Design review: a helical minibinder against a YdhR family protein

The target is a YdhR family protein from Actinomycetota.
Target sequence: MHAIMITFDLVDMSPERYARVSAELAPSFAAVPGLLTKLWLSDVDHTRRGGLYLFTDAPSADSFLASALARSVAQNPHFGDLNVQRFAVDETATALTQPGITVVPAPVTT
Starting binder, 80 residues: SKEEKERAIKEAVLFIALVLLQQGVDEMTEEEIAEGFREELKNIKASKEEIRAMVEEVSKDLSEEFRAALIAGMEAYLAQ

The predicted pose of the binder on its target:
Amino acid sequence: MHAIMITFDLVDMSPERYARVSAELAPSFAAVPGLLTKLWLSDVDHTRRGGLYLFTDAPSADSFLASALARSVAQNPHFGDLNVQRFAVDETATALTQPGITVVPAPVTT
Amino acid sequence: SKEEKERAIKEAVLFIALVLLQQGVDEMTEEEIAEGFREELKNIKASKEEIRAMVEEVSKDLSEEFRAALIAGMEAYLAQ
Repeated sequence: MHAIMITFDLVDMSPERYARVSAELAPSFAAVPGLLTKLWLSDVDHTRRGGLYLFTDAPSADSFLASALARSVAQNPHFGDLNVQRFAVDETATALTQPGITVVPAPVTT
Repeated sequence: SKEEKERAIKEAVLFIALVLLQQGVDEMTEEEIAEGFREELKNIKASKEEIRAMVEEVSKDLSEEFRAALIAGMEAYLAQ
């Protein structure tokens, strides 16, 4: 699994307007190939927003970062101080805190 | 190929629609949306009919406010 975190400040956009924009975009994010989940992040006290994206693999994360959707996020003038971080998921350590998620074995070949 | 051209047109129209959704309909003028069409389609030999068909397909998933804005920007682009 591969994780991407995108964070930014809201510039000239209210939290209420951001929530409406997010609702309009949610189906587009749900359709991203290889995206297992997106956690929508909010810090209302500091106007910072973002998403934590969990992808099935690194190629899927790479494809998202090259997509029209990611490009539209990167070019949004309402997103100040845009930060993008990517991580490989530490499957062994993650299993210790959620043992049911990462212990699913790879497909068995006969 | 015909399939590659259709995919390129779809990617262009999708990007314009996503920019509109990201910025909001009251932040973009019809002329700004039309400029988006010009920039995204400048290297694609697409007919007016192909562009209209793709905008109709992409706009089906948009609310009426965003659909109307995208169509208006497309019409302004095609009138040039």
Every structure and every effect on binding described here was computed; none of it was measured.

The first design made two swaps in the binder, F15E on helix 1 and E40D on helix 2. The modelled interaction got weaker, so the starting binder remained the parent. Phe15 had packed against the target's Arg71, Ser72 and Gln75, while Glu40 had formed a salt bridge with the same Arg71. Neither replacement settled into a reliable position. Losing an aromatic surface at 15 may have hurt, but the pair cannot be separated.

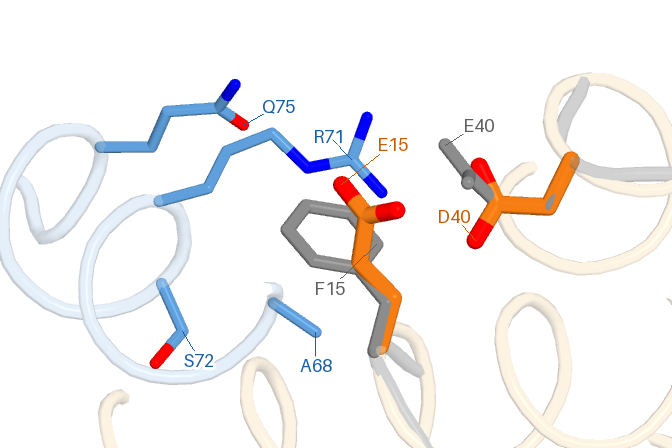
Close-up of F15E and E40D, laid onto the earlier design's pose, with the old side chains in gray, the new ones in orange and the target's Ala68, Arg71, Ser72 and Gln75 in blue. In every panel, a dashed line is a polar contact in that particular model; the text goes by what most predictions agree on, which may be fewer bonds.

Next came Q22R on helix 1 together with E40A on helix 2. This design was predicted to diminish binding and was dropped. In the parent, Gln22 packed on the target's Leu25, Ser72 and Val73 and hydrogen-bonded to Ser72 and Asn76; Glu40 held its salt bridge to Arg71. No dependable contacts could be assigned to Arg22 or Ala40. Alanine has no charge to offer Arg71, which probably contributed, though the share due to each swap is unknown.

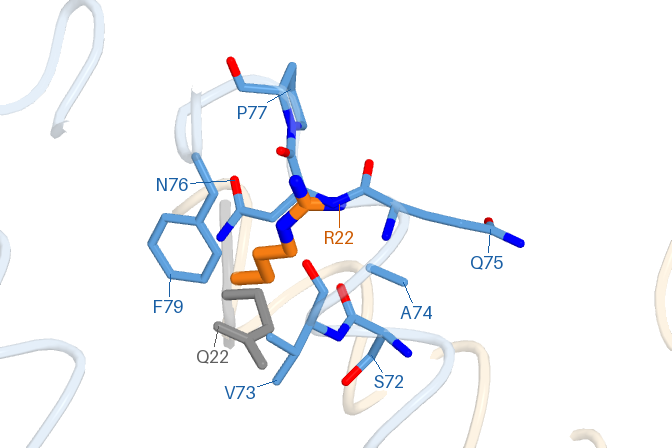
Close-up of Q22R, laid onto the earlier design's pose, beside the target's Ser72, Val73, Ala74, Gln75, Asn76, Pro77 and Phe79.

E40W was then tried alone, and the modelled interaction got weaker. The parent's Glu40, on helix 2, paired its negative charge with the positive charge of the target's Arg71. Tryptophan is large and aromatic but uncharged, so it cannot form that salt bridge, a likely reason for the drop. The model gave no trustworthy placement for the new side chain.

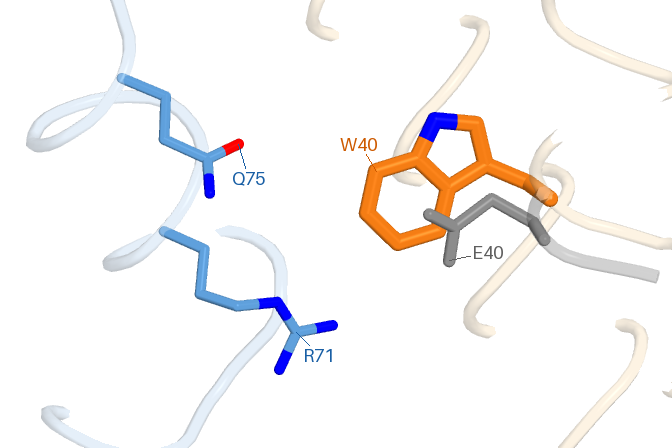
Close-up of E40W beside the target's Arg71 and Gln75.

F15N, another single swap, was also predicted to diminish binding. Phe15 had lain against the target's Arg71, Ser72 and Gln75 from helix 1. Asparagine is smaller, polar and not aromatic, so it probably offers less packing surface there. Where it would sit remained uncertain, and the parent was still the starting binder.

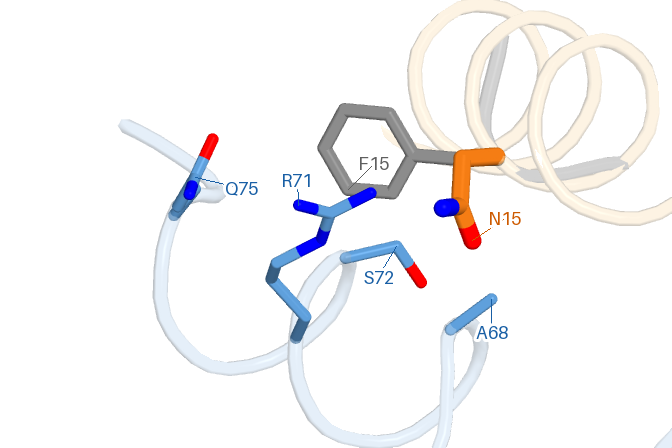
Close-up of F15N, laid onto the earlier design's pose, beside the target's Ala68, Arg71, Ser72 and Gln75.

The next design paired two neighbors on helix 1, Q22Y and Q23E. It was predicted to boost binding by a large margin, and both swaps were carried into a new parent. Tyr22 packed on the target's Val21, Leu25, Ser72 and Phe79, replacing Gln22's packing on Leu25, Ser72 and Val73 and its hydrogen bonds to Ser72 and Asn76. Its backbone also hydrogen-bonded to Arg17. At 23 the backbone bond to Arg17 persisted, while packing on Pro77 gave way to a hydrogen bond with His78. Elsewhere, the binder's Glu11 gained a hydrogen bond to the backbone of Ala68, and Leu18 now packed on Ser72. The loop residues Asp26 and Glu27 lost their salt bridges to Arg17, evidently an affordable loss in the model. Tyrosine's aromatic ring suits the partly greasy surface near 22, but the gain belongs to the pair.

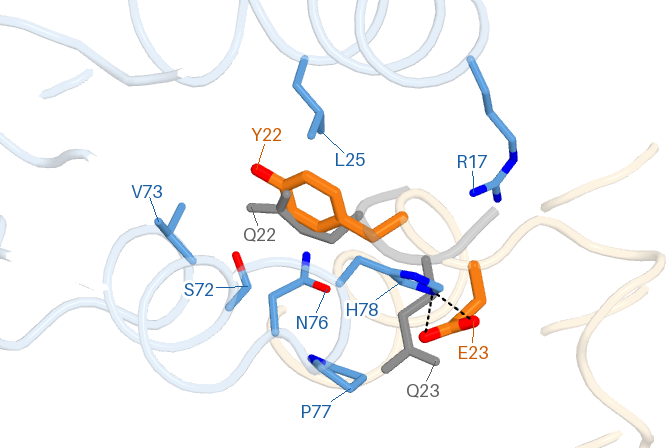
Close-up of Q22Y and Q23E beside the target's Arg17, Leu25, Ser72, Val73, Asn76, Pro77 and His78.

On this parent, F15Q on helix 1 was combined with F66D on helix 4. The modelled interaction got much weaker, and neither swap was kept. Phe15 was packing on the target's Arg71 and Ser72, whereas Phe66 had no steady contact to lose. Neither new residue found a clear position. Glutamine's polar chain is probably a poorer packing partner than phenylalanine's ring, but the effect of F66D is not isolated.

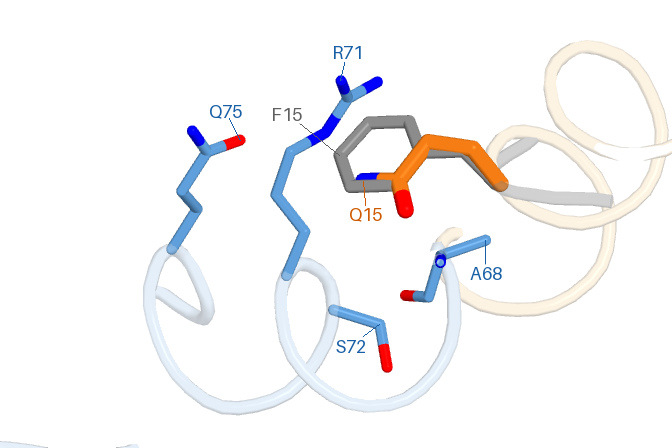
Close-up of F15Q beside the target's Ala68, Arg71, Ser72 and Gln75.

F15E returned, this time with E23K, also on helix 1. Predicted binding fell sharply, and the parent stood. Phe15's packing on Arg71 and Ser72 was at stake, along with Glu23's backbone bond to Arg17 and hydrogen bond to His78. The model could not place either replacement with confidence. Lysine puts a positive charge near the target's positive Arg17, a plausible source of trouble, although the two swaps were never separated.

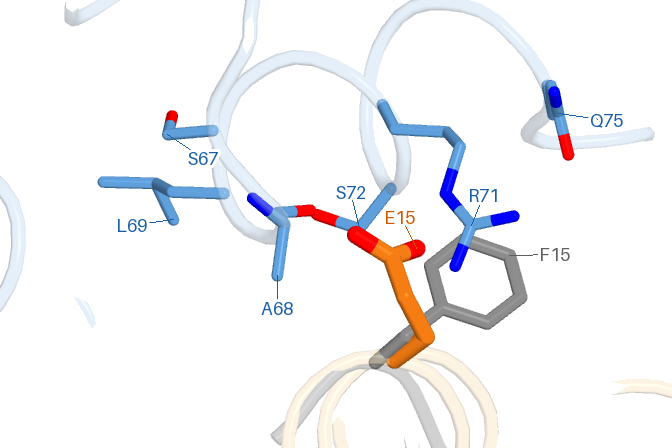
Close-up of F15E, laid onto the earlier design's pose, beside the target's Ser67, Ala68, Leu69, Arg71, Ser72 and Gln75.

E40Q was a gentler, single change on helix 2, and it too was predicted to diminish binding. Glutamine stayed in touch with the target's Arg71, but through a hydrogen bond in place of glutamate's salt bridge. The two side chains are nearly the same size, so the missing negative charge is the likeliest explanation. Glu40 stayed in the parent.

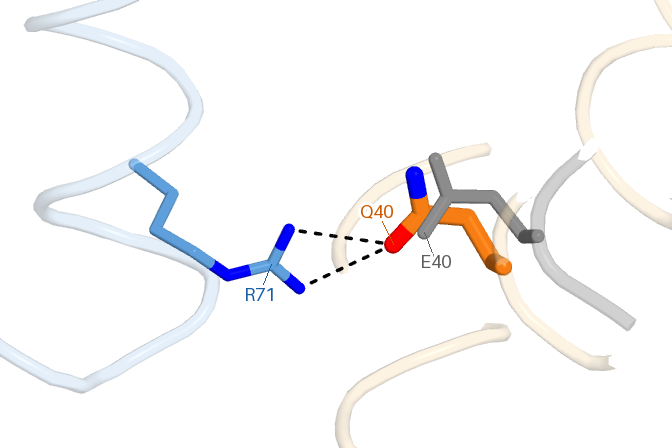
Close-up of E40Q beside the target's Arg71.

L14K and E23F, both on helix 1, were made together. The modelled interaction got much weaker, and the design was set aside. Leu14 had made only marginal contact with the target's Ala68; Glu23 was the more engaged residue, bonded through its backbone to Arg17 and otherwise to His78. Both new side chains were left without a convincing position. Phenylalanine's side chain cannot hydrogen-bond to His78 as glutamate did, which may explain part of the loss.

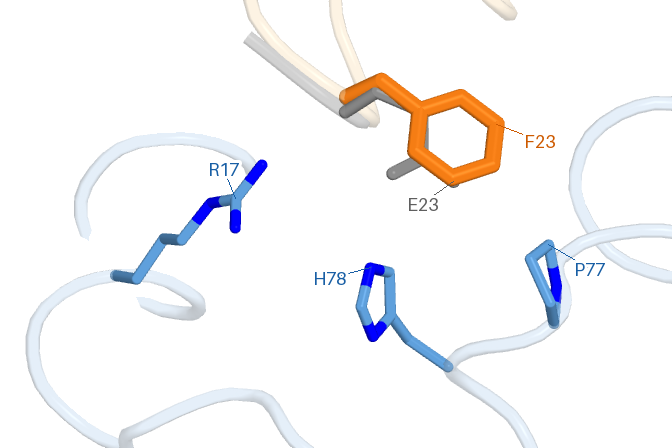
Close-up of E23F beside the target's Arg17, Pro77 and His78.

E23H tested that position alone and was predicted to diminish binding severely. Glu23 had its backbone bond to the target's Arg17 and its hydrogen bond to His78; histidine's contacts could not be resolved. Histidine can hydrogen-bond, but it lacks glutamate's negative charge, which may be what this spot beside Arg17 and His78 favors. The parent kept Glu23.

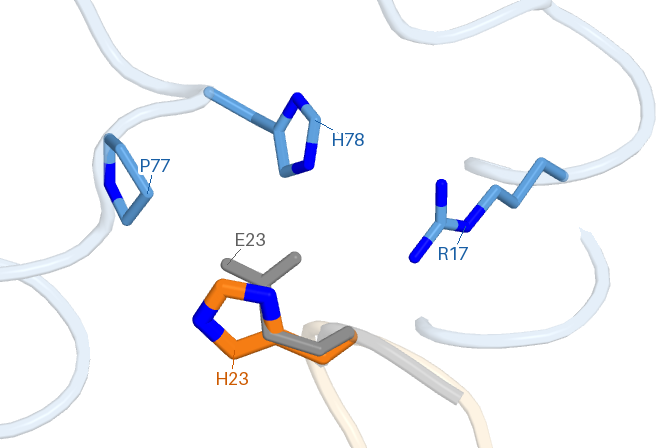
Close-up of E23H beside the target's Arg17, Pro77 and His78.

F15L and Y22V then trimmed two aromatic residues on helix 1. Predicted binding dropped heavily, and neither swap went forward. Phe15 had packed on the target's Arg71 and Ser72, and Tyr22 on Val21, Leu25, Ser72 and Phe79, with a backbone bond to Arg17. Both replacements are greasy but lack a ring, and neither could be placed reliably. Lost aromatic surface is a reasonable inference, with the blame still shared between them.

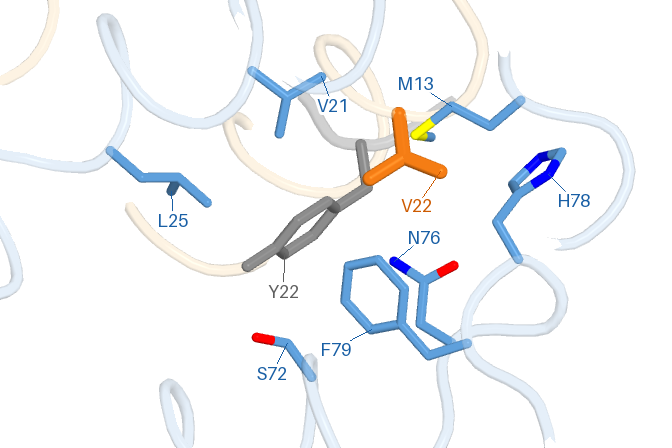
Close-up of Y22V beside the target's Met13, Val21, Leu25, Ser72, Asn76, His78 and Phe79.

F15L appeared again, now beside E40D on helix 2. The modelled interaction again got much weaker, leaving the parent unchanged. Phe15's packing on Arg71 and Ser72 and Glu40's salt bridge to Arg71 were both disturbed, with no clear arrangement replacing them. Aspartate keeps the negative charge but is shorter, so it may reach Arg71 less well; how much that mattered is hidden by F15L.

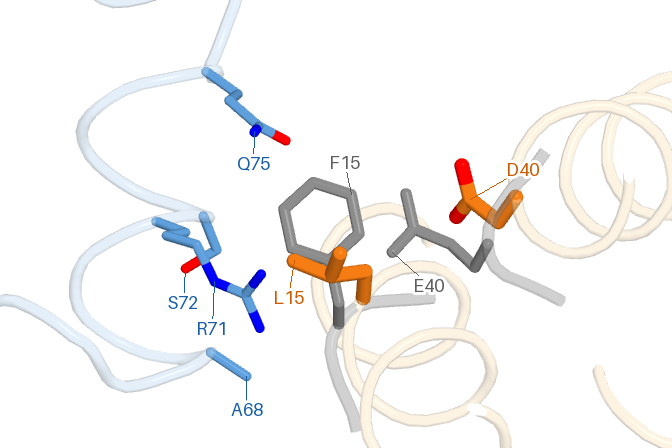
Close-up of F15L and E40D beside the target's Ala68, Arg71, Ser72 and Gln75.

E23A, made alone, was predicted to diminish binding by a wide margin. Here the contacts were readable. Ala23 kept the backbone bond to the target's Arg17 but lost the hydrogen bond to His78, and neighboring Tyr22 picked up packing on Asn76. That gain evidently did not compensate. Since the backbone bond survived, the loss probably stems from the missing glutamate side chain.

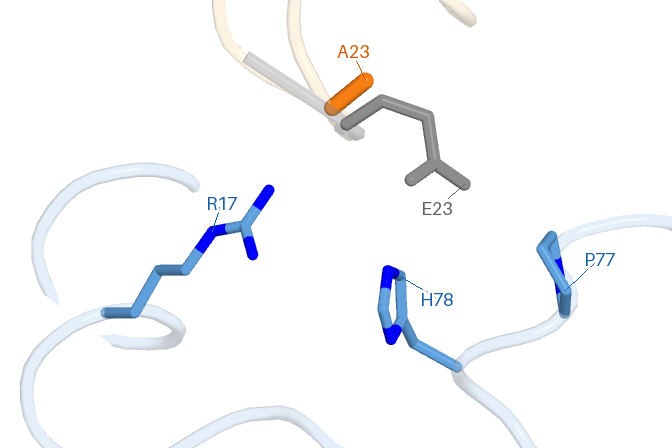
Close-up of E23A beside the target's Arg17, Pro77 and His78.

F15Y and L21M, both on helix 1, came next. This design was predicted to boost binding, and both swaps joined the parent. Tyr15 kept Phe15's packing on the target's Arg71 and Ser72 and added a hydrogen bond to Gln75. Leu21 had only grazed Arg17, Val21, Glu24 and Leu25; Met21 packed on Glu24 and Leu25, and its backbone hydrogen-bonded to Arg17. Tyrosine retains the ring while adding a polar group, which fits this mixed surface, but the credit cannot be divided.

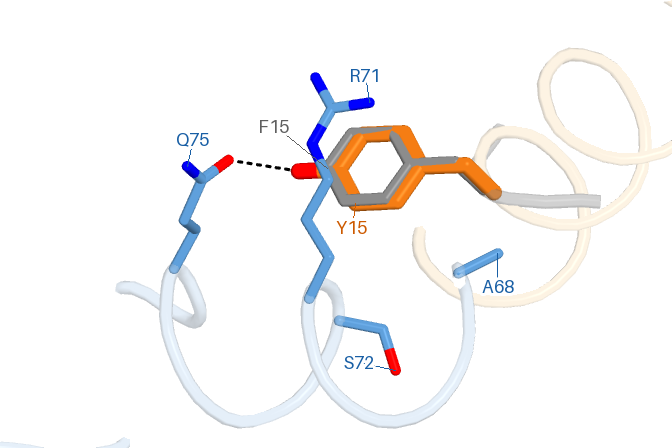
Close-up of F15Y beside the target's Ala68, Arg71, Ser72 and Gln75.

L18R on helix 1 and E40N on helix 2 followed. The modelled interaction got much weaker, and both were rejected. Leu18 had packed on the target's Ala68, Leu69 and Ser72, and Glu40 had bridged to Arg71. Neither Arg18 nor Asn40 gave a firm set of contacts. A charged arginine is probably a poor match for the greasy Ala68 and Leu69, though E40N could also have contributed.

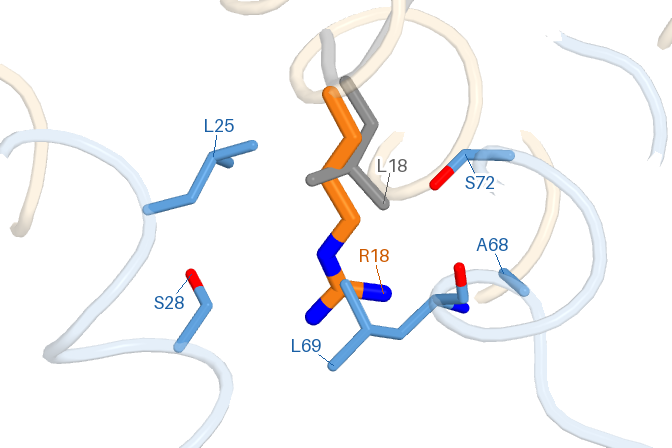
Close-up of L18R beside the target's Leu25, Ser28, Ala68, Leu69 and Ser72.

L18F changed the same helix 1 position alone. It was predicted to boost binding and became part of the parent. Phe18 kept leucine's packing on the target's Ala68, Leu69 and Ser72 and extended it to Leu25 and Ser28. The larger, still greasy side chain likely covers more of this surface.

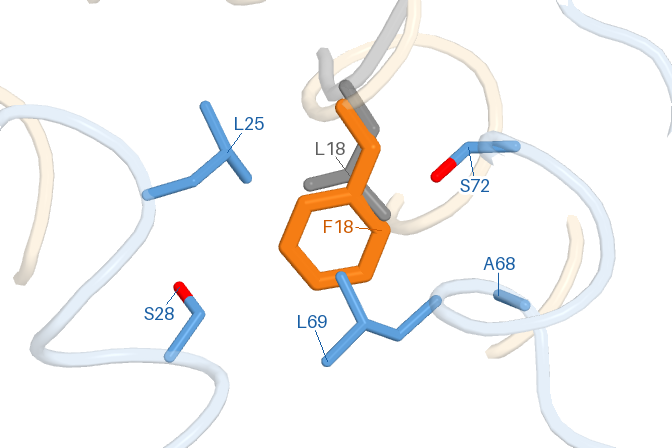
Close-up of L18F beside the target's Leu25, Ser28, Ala68, Leu69 and Ser72.

Y22L, again on helix 1, was predicted to diminish binding strongly. Leu22 still packed on the target's Leu25, Ser72 and Phe79 but no longer on Val21, and Phe18 lost its packing on Leu25. Glu23 gained a salt bridge with Arg17, which did not rescue the design. Greasiness alone therefore seems insufficient here; tyrosine's ring probably matters.

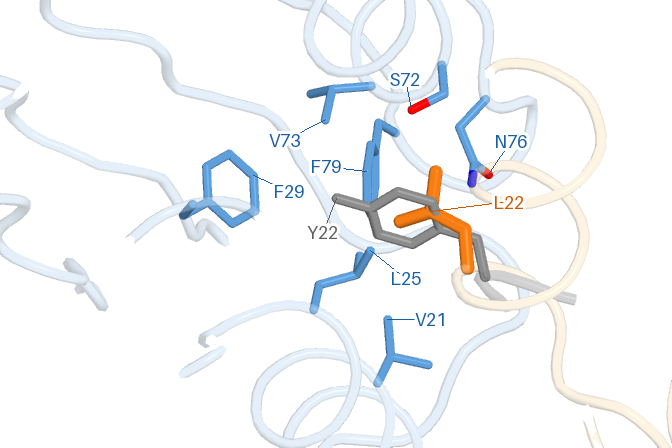
Close-up of Y22L beside the target's Val21, Leu25, Phe29, Ser72, Val73, Asn76 and Phe79.

The best design overall is thus the parent that carries Q22Y, Q23E, F15Y, L21M and L18F, and its predicted binding is far stronger than the starting binder's.
Final binder: SKEEKERAIKEAVLYIAFVLMYEGVDEMTEEEIAEGFREELKNIKASKEEIRAMVEEVSKDLSEEFRAALIAGMEAYLAQ

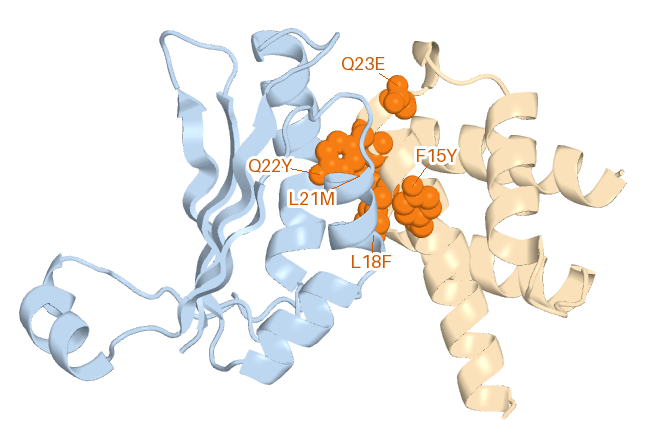
The whole final complex, with the target in pale blue, the binder in pale orange and the side chains that differ from the start shown as orange spheres.

What the predictions favor is a binder whose helix 1 presents aromatic and greasy side chains with a few well-placed polar groups. Position 18 wants a large greasy residue against Ala68, Leu69 and Leu25; phenylalanine beat leucine on its own, and arginine fared badly in a pair. Position 22 favors tyrosine facing Val21, Leu25, Ser72 and Phe79, since leucine alone was much worse. Position 15 appears to want an aromatic ring near Arg71 and Ser72: asparagine alone was worse, and tyrosine, with its bond to Gln75, arrived in a winning pair. Methionine at 21 came in that same pair, so its own value is unproven.

Charge matters at two places. Glutamate at 23 is favored beside Arg17 and His78, as alanine and histidine each cost a great deal alone. Glutamate at 40 is favored opposite Arg71, where even glutamine was worse; aspartate was tried only in pairs, so its verdict is less certain. Glu11, bonded to the backbone of Ala68, and Phe66, packed on Glu24, also belong to the final interface, but Glu11 was never varied and Phe66 only in a pair. The predictions advise against removing the negative charge at 23 or 40, trimming the ring at 22, or placing a positive charge at 18.